Biochemist: What surface does the binder cover on this orotidine 5'-phosphate decarboxylase domain-containing protein from Thermoproteota?
Target sequence: MGKLLELARSRPLLQVAIDLTSIGRAMAVALEASRAGAHVIEVGTPLIKVWGAAAVEAVSQGVGERSVVLADTKTADAARVELEPLIRAGASAVTVLGLCSPEIIEEALSIASEMGADLVVDLIHVDNPVDRALKLAELGARVFELHVGVDVQKRRGLDARALLSEVEELSRSGIVVAVAGGIKPSNAGEFVARGARIVVIGGAIYRAENPFEATRRALESIEAAASR
Starting 86-residue minibinder: MDFLKVIEILAKFFLKEYKRHPGVDSSTFRRMLSVELDEVEEFYKFHKDDEDDEYRELFRRFRKELEDLSDEELVEELKKILERLD

A model of the two together, with the target as the first chain:
Amino acid sequence: MGKLLELARSRPLLQVAIDLTSIGRAMAVALEASRAGAHVIEVGTPLIKVWGAAAVEAVSQGVGERSVVLADTKTADAARVELEPLIRAGASAVTVLGLCSPEIIEEALSIASEMGADLVVDLIHVDNPVDRALKLAELGARVFELHVGVDVQKRRGLDARALLSEVEELSRSGIVVAVAGGIKPSNAGEFVARGARIVVIGGAIYRAENPFEATRRALESIEAAASR
Amino acid sequence: MDFLKVIEILAKFFLKEYKRHPGVDSSTFRRMLSVELDEVEEFYKFHKDDEDDEYRELFRRFRKELEDLSDEELVEELKKILERLD
């Protein structure tokens, strides 16, 4: 059991997603969010596409023991080739797409286990995410992200609140549920109240005028909900 | 203090990338570093932390010191800075 899973079972977490392409700005946001108390710093897919494992290494060195580092690879194929270097660079968690075949999911789980990291299965674009998550949990997957993507948010005017019933259903099954998509500091606690263990916030923090304060507000929302 | 830590991490990042890619010339190194230093400068330019004015001045002096160096001297000066921080 890796650091992410262990921490998420003990308390609800804030994960700050840094979906930037500038390594300098990404590091500045990462350090501000980590200093503010963010439990997980996510090296976003765009940053990985531009800088690879070097970005993971830089973020890991910068945040040190203050925060868990997650690399949002969204791996769909070639799991060992894609995941192993990122875990070696300092990621304690990596992501795979839930749309992948069960064989890819099993390989990703094996690699994460061998290296002491956690695998997060990202359910973006999965039609029946609850059913898919329960099926993949039979293979040993423990952490799942319910995710409303940027295009769906814009086209339908939706955010992750559209997934609250799925959050609740998966949480009752003993699965660690991460939830992402248009979440703001002010509403982060709503997801915790429905059983989410990891609340993922991206643009509302990394584009904020003061990412430190935005992170603090998100933590306060999560902590208030956890106290109820 | 996070500002100085960001600068340190960027210096380490770019020196490692420079070593990993021995075909990259020093002018390419300066251009890549300059883009990222611009991003860091802009990030801290609009922060409303009272301490940021102090760090912005330190950053401005740092960049002015480096701009008079040749591309190869820049690489060597960053190596010296990292050695002093260790």

Structural biologist: A mostly helical patch, with a nonpolar centre around target I23, M27, A28, L31 and W51, bordered by charged R25, E32, R35 and E57. The binder lays its first two helices across it. All structures and binding effects here are computed, not measured.

Biochemist: The first trial changes E to L at position 39 and F to W at position 43, both in helix 2. Binder E39 touches target S22 and forms a salt bridge with R25, while F43 rests on target A28, V29, E32 and P211. Is predicted binding worse or better?

Structural biologist: Far worse, with no reliable binding pose. Leucine cannot form the salt bridge and tryptophan may be too bulky, but their effects cannot be separated.

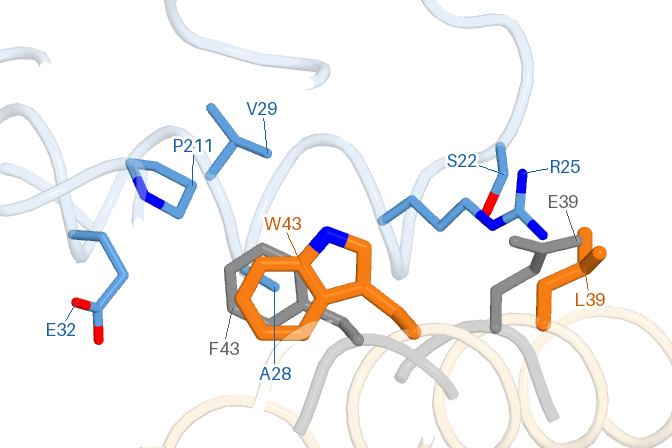
F to W at position 43 and E to L at position 39 near target S22, R25, A28 and P211, with old side chains gray, new ones orange and target residues blue. The close-ups each come from a single predicted structure, whose polar contacts are dashed; the text follows the consensus of the predictions, so the two can differ.

Biochemist: Binder H47, in a loop, touches target P211. Does H to M at position 47 favour binding or disfavour it?

Structural biologist: The prediction favours it, and this becomes the best design so far. Methionine keeps P211 and adds target E32 and N210, probably because its flexible chain fits where a rigid ring cannot.

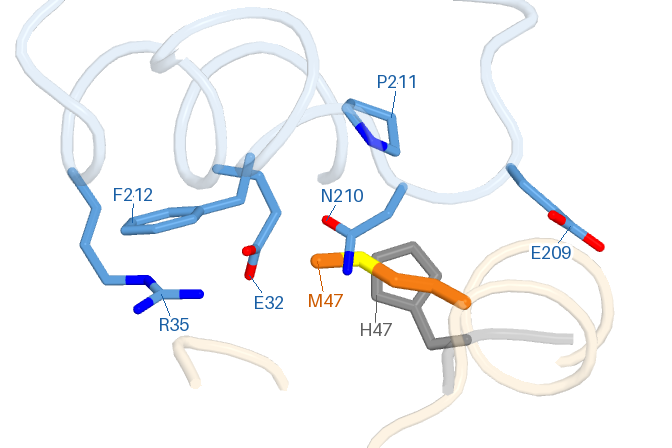
H to M at position 47, with target E32, N210 and P211.

Biochemist: Binder K5, in helix 1, lies against target L31 and G62 and hydrogen-bonds to the G62 backbone. Tell me if K to R at position 5 compromises binding.

Structural biologist: No, predicted binding is about the same, so lysine stays. Arginine keeps L31 and bonds to the backbone of target Q61 instead, apparently an even trade.

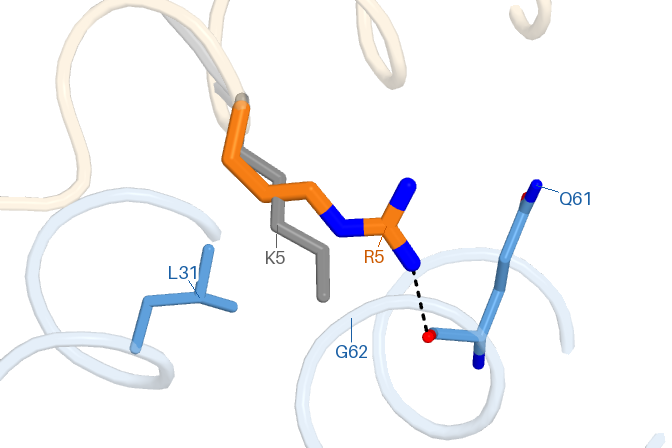
K to R at position 5, with target L31, Q61 and G62.

Biochemist: Take V to M at position 6, E to Q at position 36 and V to G at position 40. V6 touches target M27, A28 and L31, and V40 covers G24. E36 hydrogen-bonds to target S22 and the backbone of I23 and G24. True or false: this variant and the best design so far bind about equally?

Structural biologist: False; it is predicted to bind far worse, without a dependable pose. Glutamine lacks the charge that suits backbone NH groups at a helix's start, glycine can loosen a helix, and methionine may crowd the interface. Any could contribute.

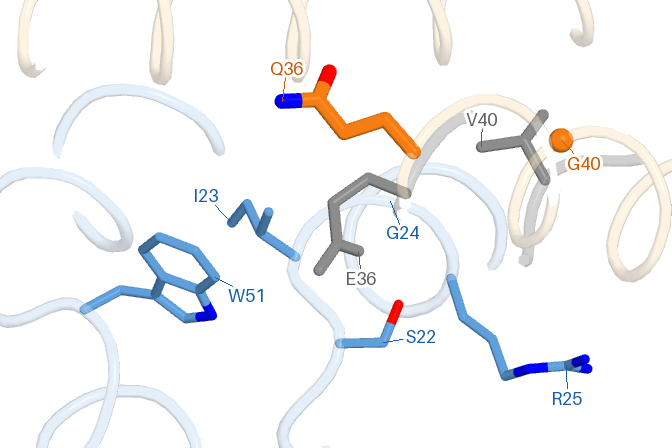
E to Q at position 36 and V to G at position 40, overlaid on the earlier pose, with target S22, I23 and G24.

Biochemist: Consider E to D at position 17, E to S at position 42 and Y to W at position 44. E17 grazes target A54, and E42 grazes R25. Y44 rests on target A28 and hydrogen-bonds to E32. Stronger binding or weaker?

Structural biologist: Weaker, as modelled. S42 gains a hydrogen bond to target R25, but D17 and W44 make no lasting contact, and binder V6 loses target M27 and A28. Losing the tyrosine's contacts may matter, though it is not isolated.

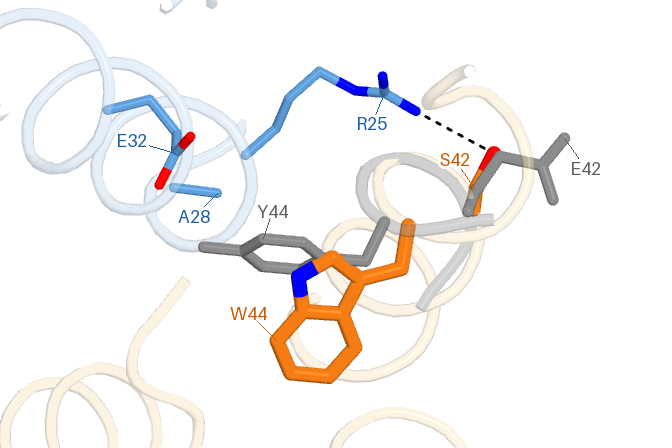
Y to W at position 44 and E to S at position 42, with target R25, A28 and E32.

Biochemist: V6 still covers target M27, A28 and L31, and V40 covers G24. How do V to T at position 6 and V to A at position 40 alter the interaction?

Structural biologist: The predicted interaction is greatly diminished. T6 keeps only A28, A40 just brushes G24 and R25, and binder F43 loses target R25. In this background, the pair seems to loosen the central packing.

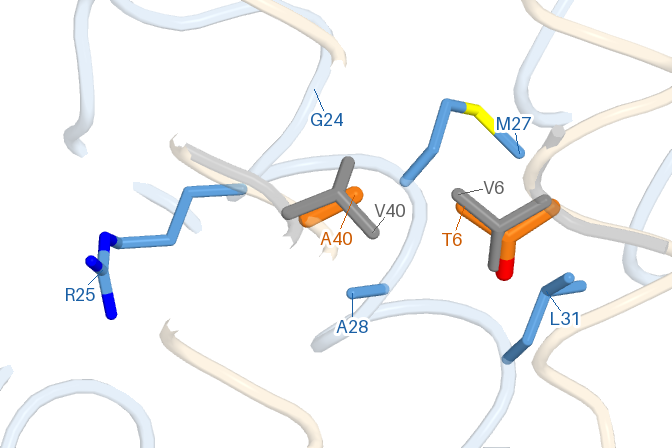
V to T at position 6 and V to A at position 40, with target G24, R25, M27, A28 and L31.

Biochemist: Now pair K to R at position 5 with I to Y at position 9. K5 contacts target L31 and G62, and I9 contacts M27 and A58. Worse or better?

Structural biologist: Worse, by prediction. Y9 keeps M27 but trades A58 for Q61 and G62, while R5 hardly reaches L31 and G62. Since arginine alone was neutral, the larger tyrosine is the likelier cause, perhaps by crowding it.

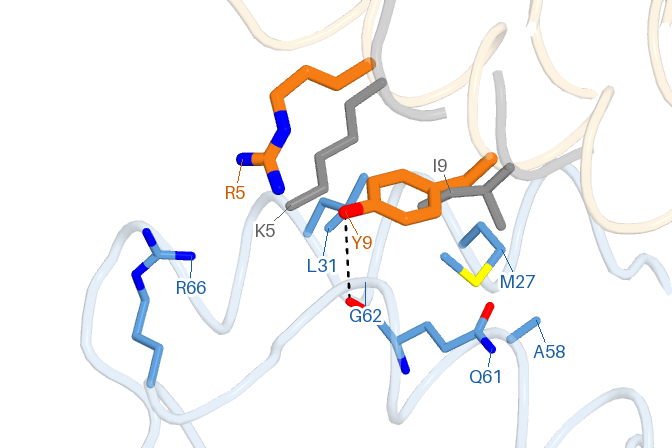
I to Y at position 9 and K to R at position 5, with target M27, L31, A58, Q61 and G62.

Biochemist: Binder M1 only skims target E32 and R35, and K5 contacts L31 and G62 as before. Does M to F at position 1 with K to R at position 5 favour binding?

Structural biologist: The model disfavours it. R5 touches L31 and bonds to the Q61 backbone, as it did alone, while F1 only grazes R35. That points to the phenylalanine.

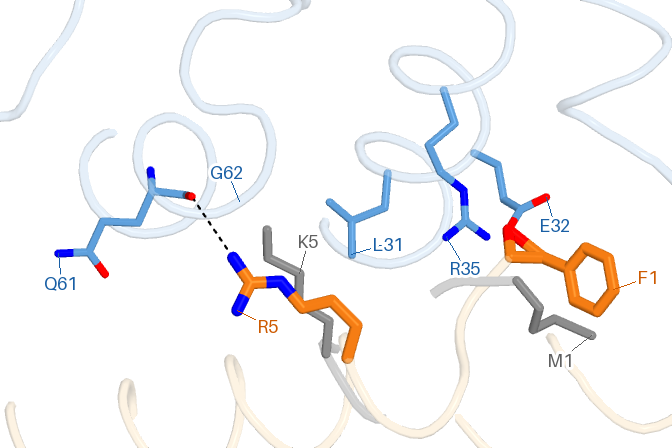
K to R at position 5 and M to F at position 1, with target L31, R35 and Q61.

Biochemist: Tell me if M to F at position 1 alone, replacing that light touch on target E32 and R35, compromises binding.

Structural biologist: Yes, predicted binding is compromised, although F1 now lies against R35. An aromatic ring may suit this charged edge poorly, but the contacts do not explain the loss.

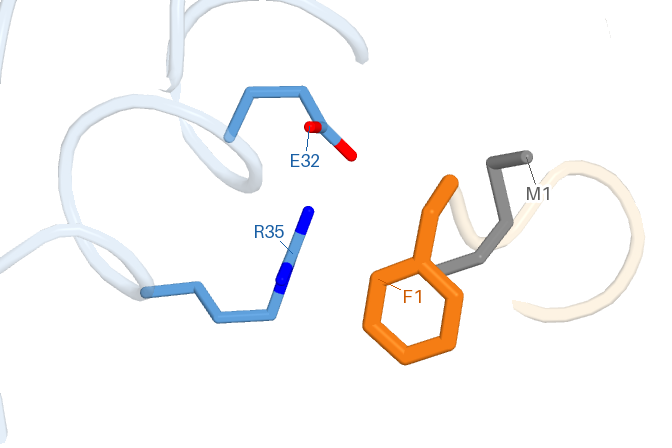
M to F at position 1, with target E32 and R35.

Biochemist: Take D to M at position 2 with V to T at position 6. D2 began near target E32 and R35 and now touches L31; V6 covers M27, A28 and L31. True or false: binding stays about equal?

Structural biologist: False; predicted binding is better, making this the best design so far. M2 spreads over target L31, E32 and R35, and its backbone hydrogen-bonds to E32. T6 keeps M27 and A28, while binder I9 picks up target L31. Removing a negative charge near E32 and adding nonpolar surface plausibly helps, though neither mutation was tried alone.

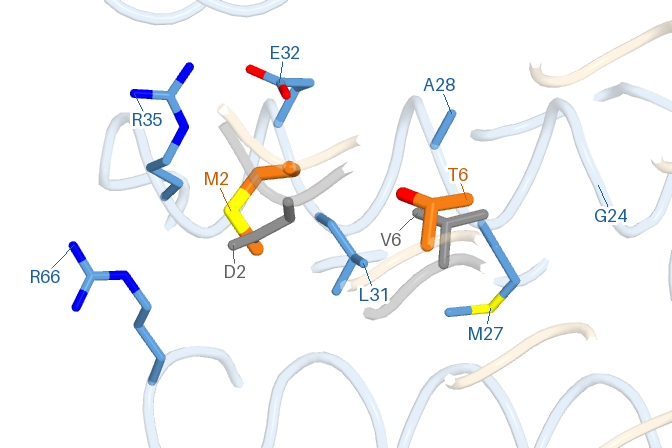
D to M at position 2 and V to T at position 6, with target M27, A28, L31, E32 and R35.

Biochemist: Consider E to Q at position 41, F to V at position 43 and F to R at position 62. Of these, only F43 steadily touches the target, at R25, A28, V29, E32 and P211. Stronger or weaker?

Structural biologist: Weaker, in the prediction. V43 keeps only R25 and A28, and Q41 and R62 stay off the target. Despite some gains elsewhere, binder M2 loses its bond to target E32, and Y44 loses A28. Arginine replacing a hydrophobic residue in helix 3 might disturb the binder's fold, but no single mutation can be blamed.

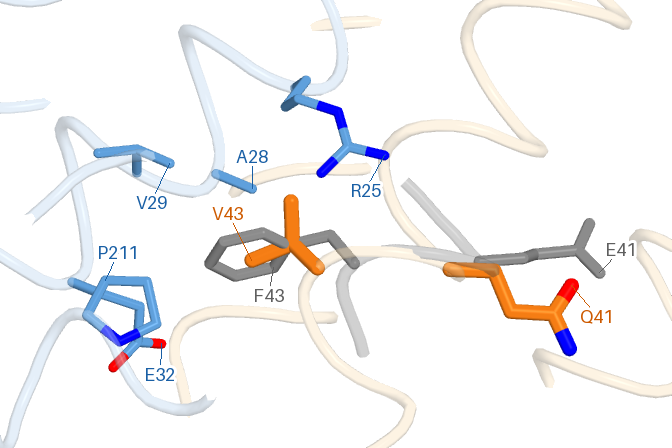
F to V at position 43 and E to Q at position 41, with target R25, A28, V29 and P211.

Biochemist: M2 covers target L31, E32 and R35, E39 pairs with R25, and Y44 touches A28 and bonds to E32. How do M to Y at position 2, E to Y at position 39 and Y to F at position 44 alter the interaction?

Structural biologist: It is predicted to be greatly diminished, and no trustworthy pose emerges. The mutations remove a salt-bridging carboxylate and a hydrogen-bonding hydroxyl while adding two bulky rings, so several causes are plausible.

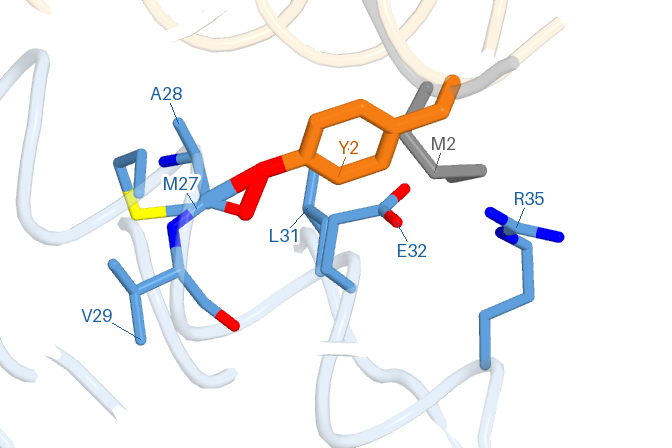
M to Y at position 2, with target L31, E32 and R35.

Biochemist: Take D to S at position 25, V to A at position 40 and F to V at position 43. Binder D25 sits in a loop off the interface, V40 covers target G24, and F43 spans R25, A28, V29, E32 and P211. Worse or better?

Structural biologist: Better, as computed, and this is now the best design so far. S25 makes no steady contact, A40 keeps G24, and V43 keeps all its partners but E32. Binder L10 gains target I23 and M27, though I9 loses L31. Shrinking both helix 2 side chains together may let the binder settle closer. Each appeared earlier in a losing combination, so context seems to matter.

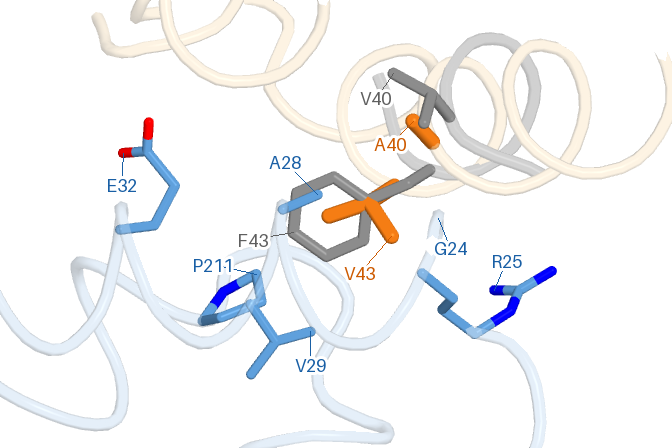
F to V at position 43 and V to A at position 40, with target G24, R25, A28, V29 and P211.

Biochemist: Binder K79, in helix 4, has no lasting target contact. Does K to R at position 79 favour binding or disfavour it?

Structural biologist: The prediction disfavours it. R79 also stays off the target, while binder F13 gains target A58 and binder E36 gains W51. These contacts do not account for the decline.

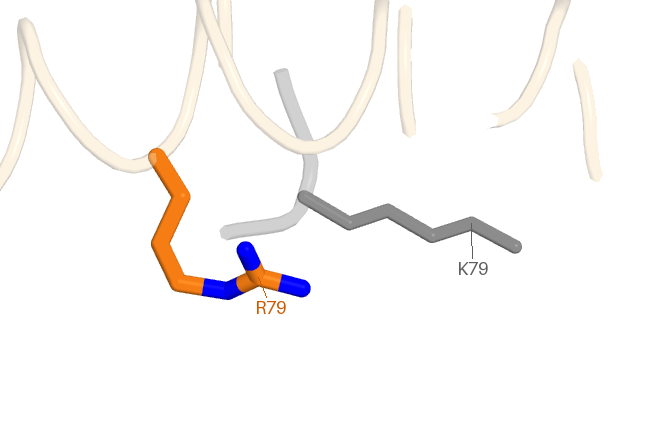
K to R at position 79, with the old binder overlaid on the new pose and no target residue close enough to draw.

Biochemist: M1 still skims target E32 and R35. Tell me if M to F at position 1 compromises binding in this background.

Structural biologist: Yes, predicted binding suffers again. F1 finds no steady contact, and binder M2 loses its backbone bond to target E32, suggesting that the ring unsettles this end of the chain.

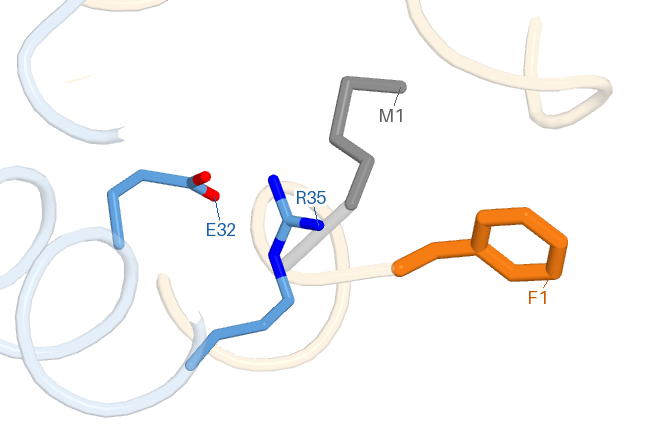
M to F at position 1, with target E32 and R35.

Biochemist: Which design is best overall?

Structural biologist: The one from trial 13, carrying binder M2, T6, S25, A40, V43 and M47. Its modelled interface is confident, and it is predicted to bind far better than the starting design.
Final sequence: MMFLKTIEILAKFFLKEYKRHPGVSSSTFRRMLSVELDEAEEVYKFMKDDEDDEYRELFRRFRKELEDLSDEELVEELKKILERLD

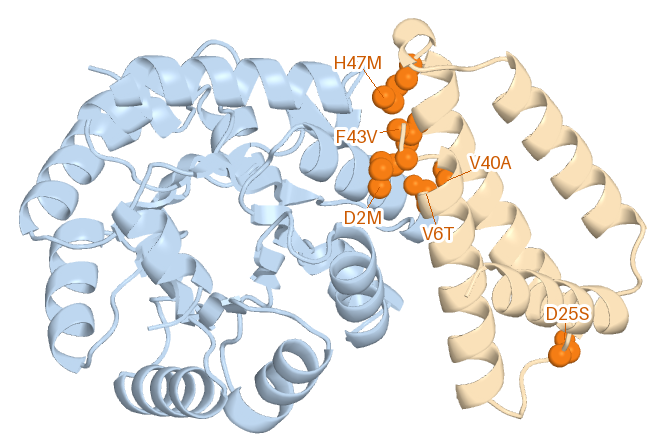
The final complex, with the target pale blue, the binder pale orange and side chains that differ from the start as orange spheres.

Biochemist: What does this target want from a binder?

Structural biologist: The predictions favour a nonpolar centre, with binder I9, L10, F13, F14 and M32 covering target I23, M27, W51 and A58, though of these only position 9 was varied. They favour flexible methionines at binder positions 2 and 47, flanking target E32. Compact T6, A40 and V43 suit the surface around target G24 and A28, but only in certain combinations.

The best design also keeps its polar anchors: binder E36 at target S22 and the neighbouring backbone, E39 at R25, Y44 at E32, and K16 and R20 at E57. The predictions argue against phenylalanine at binder position 1, arginine at 79 and probably tyrosine at 9. Less certainly, since the mutations came in groups, they discourage tryptophan at 43 or 44 and replacing E36, E39 or Y44.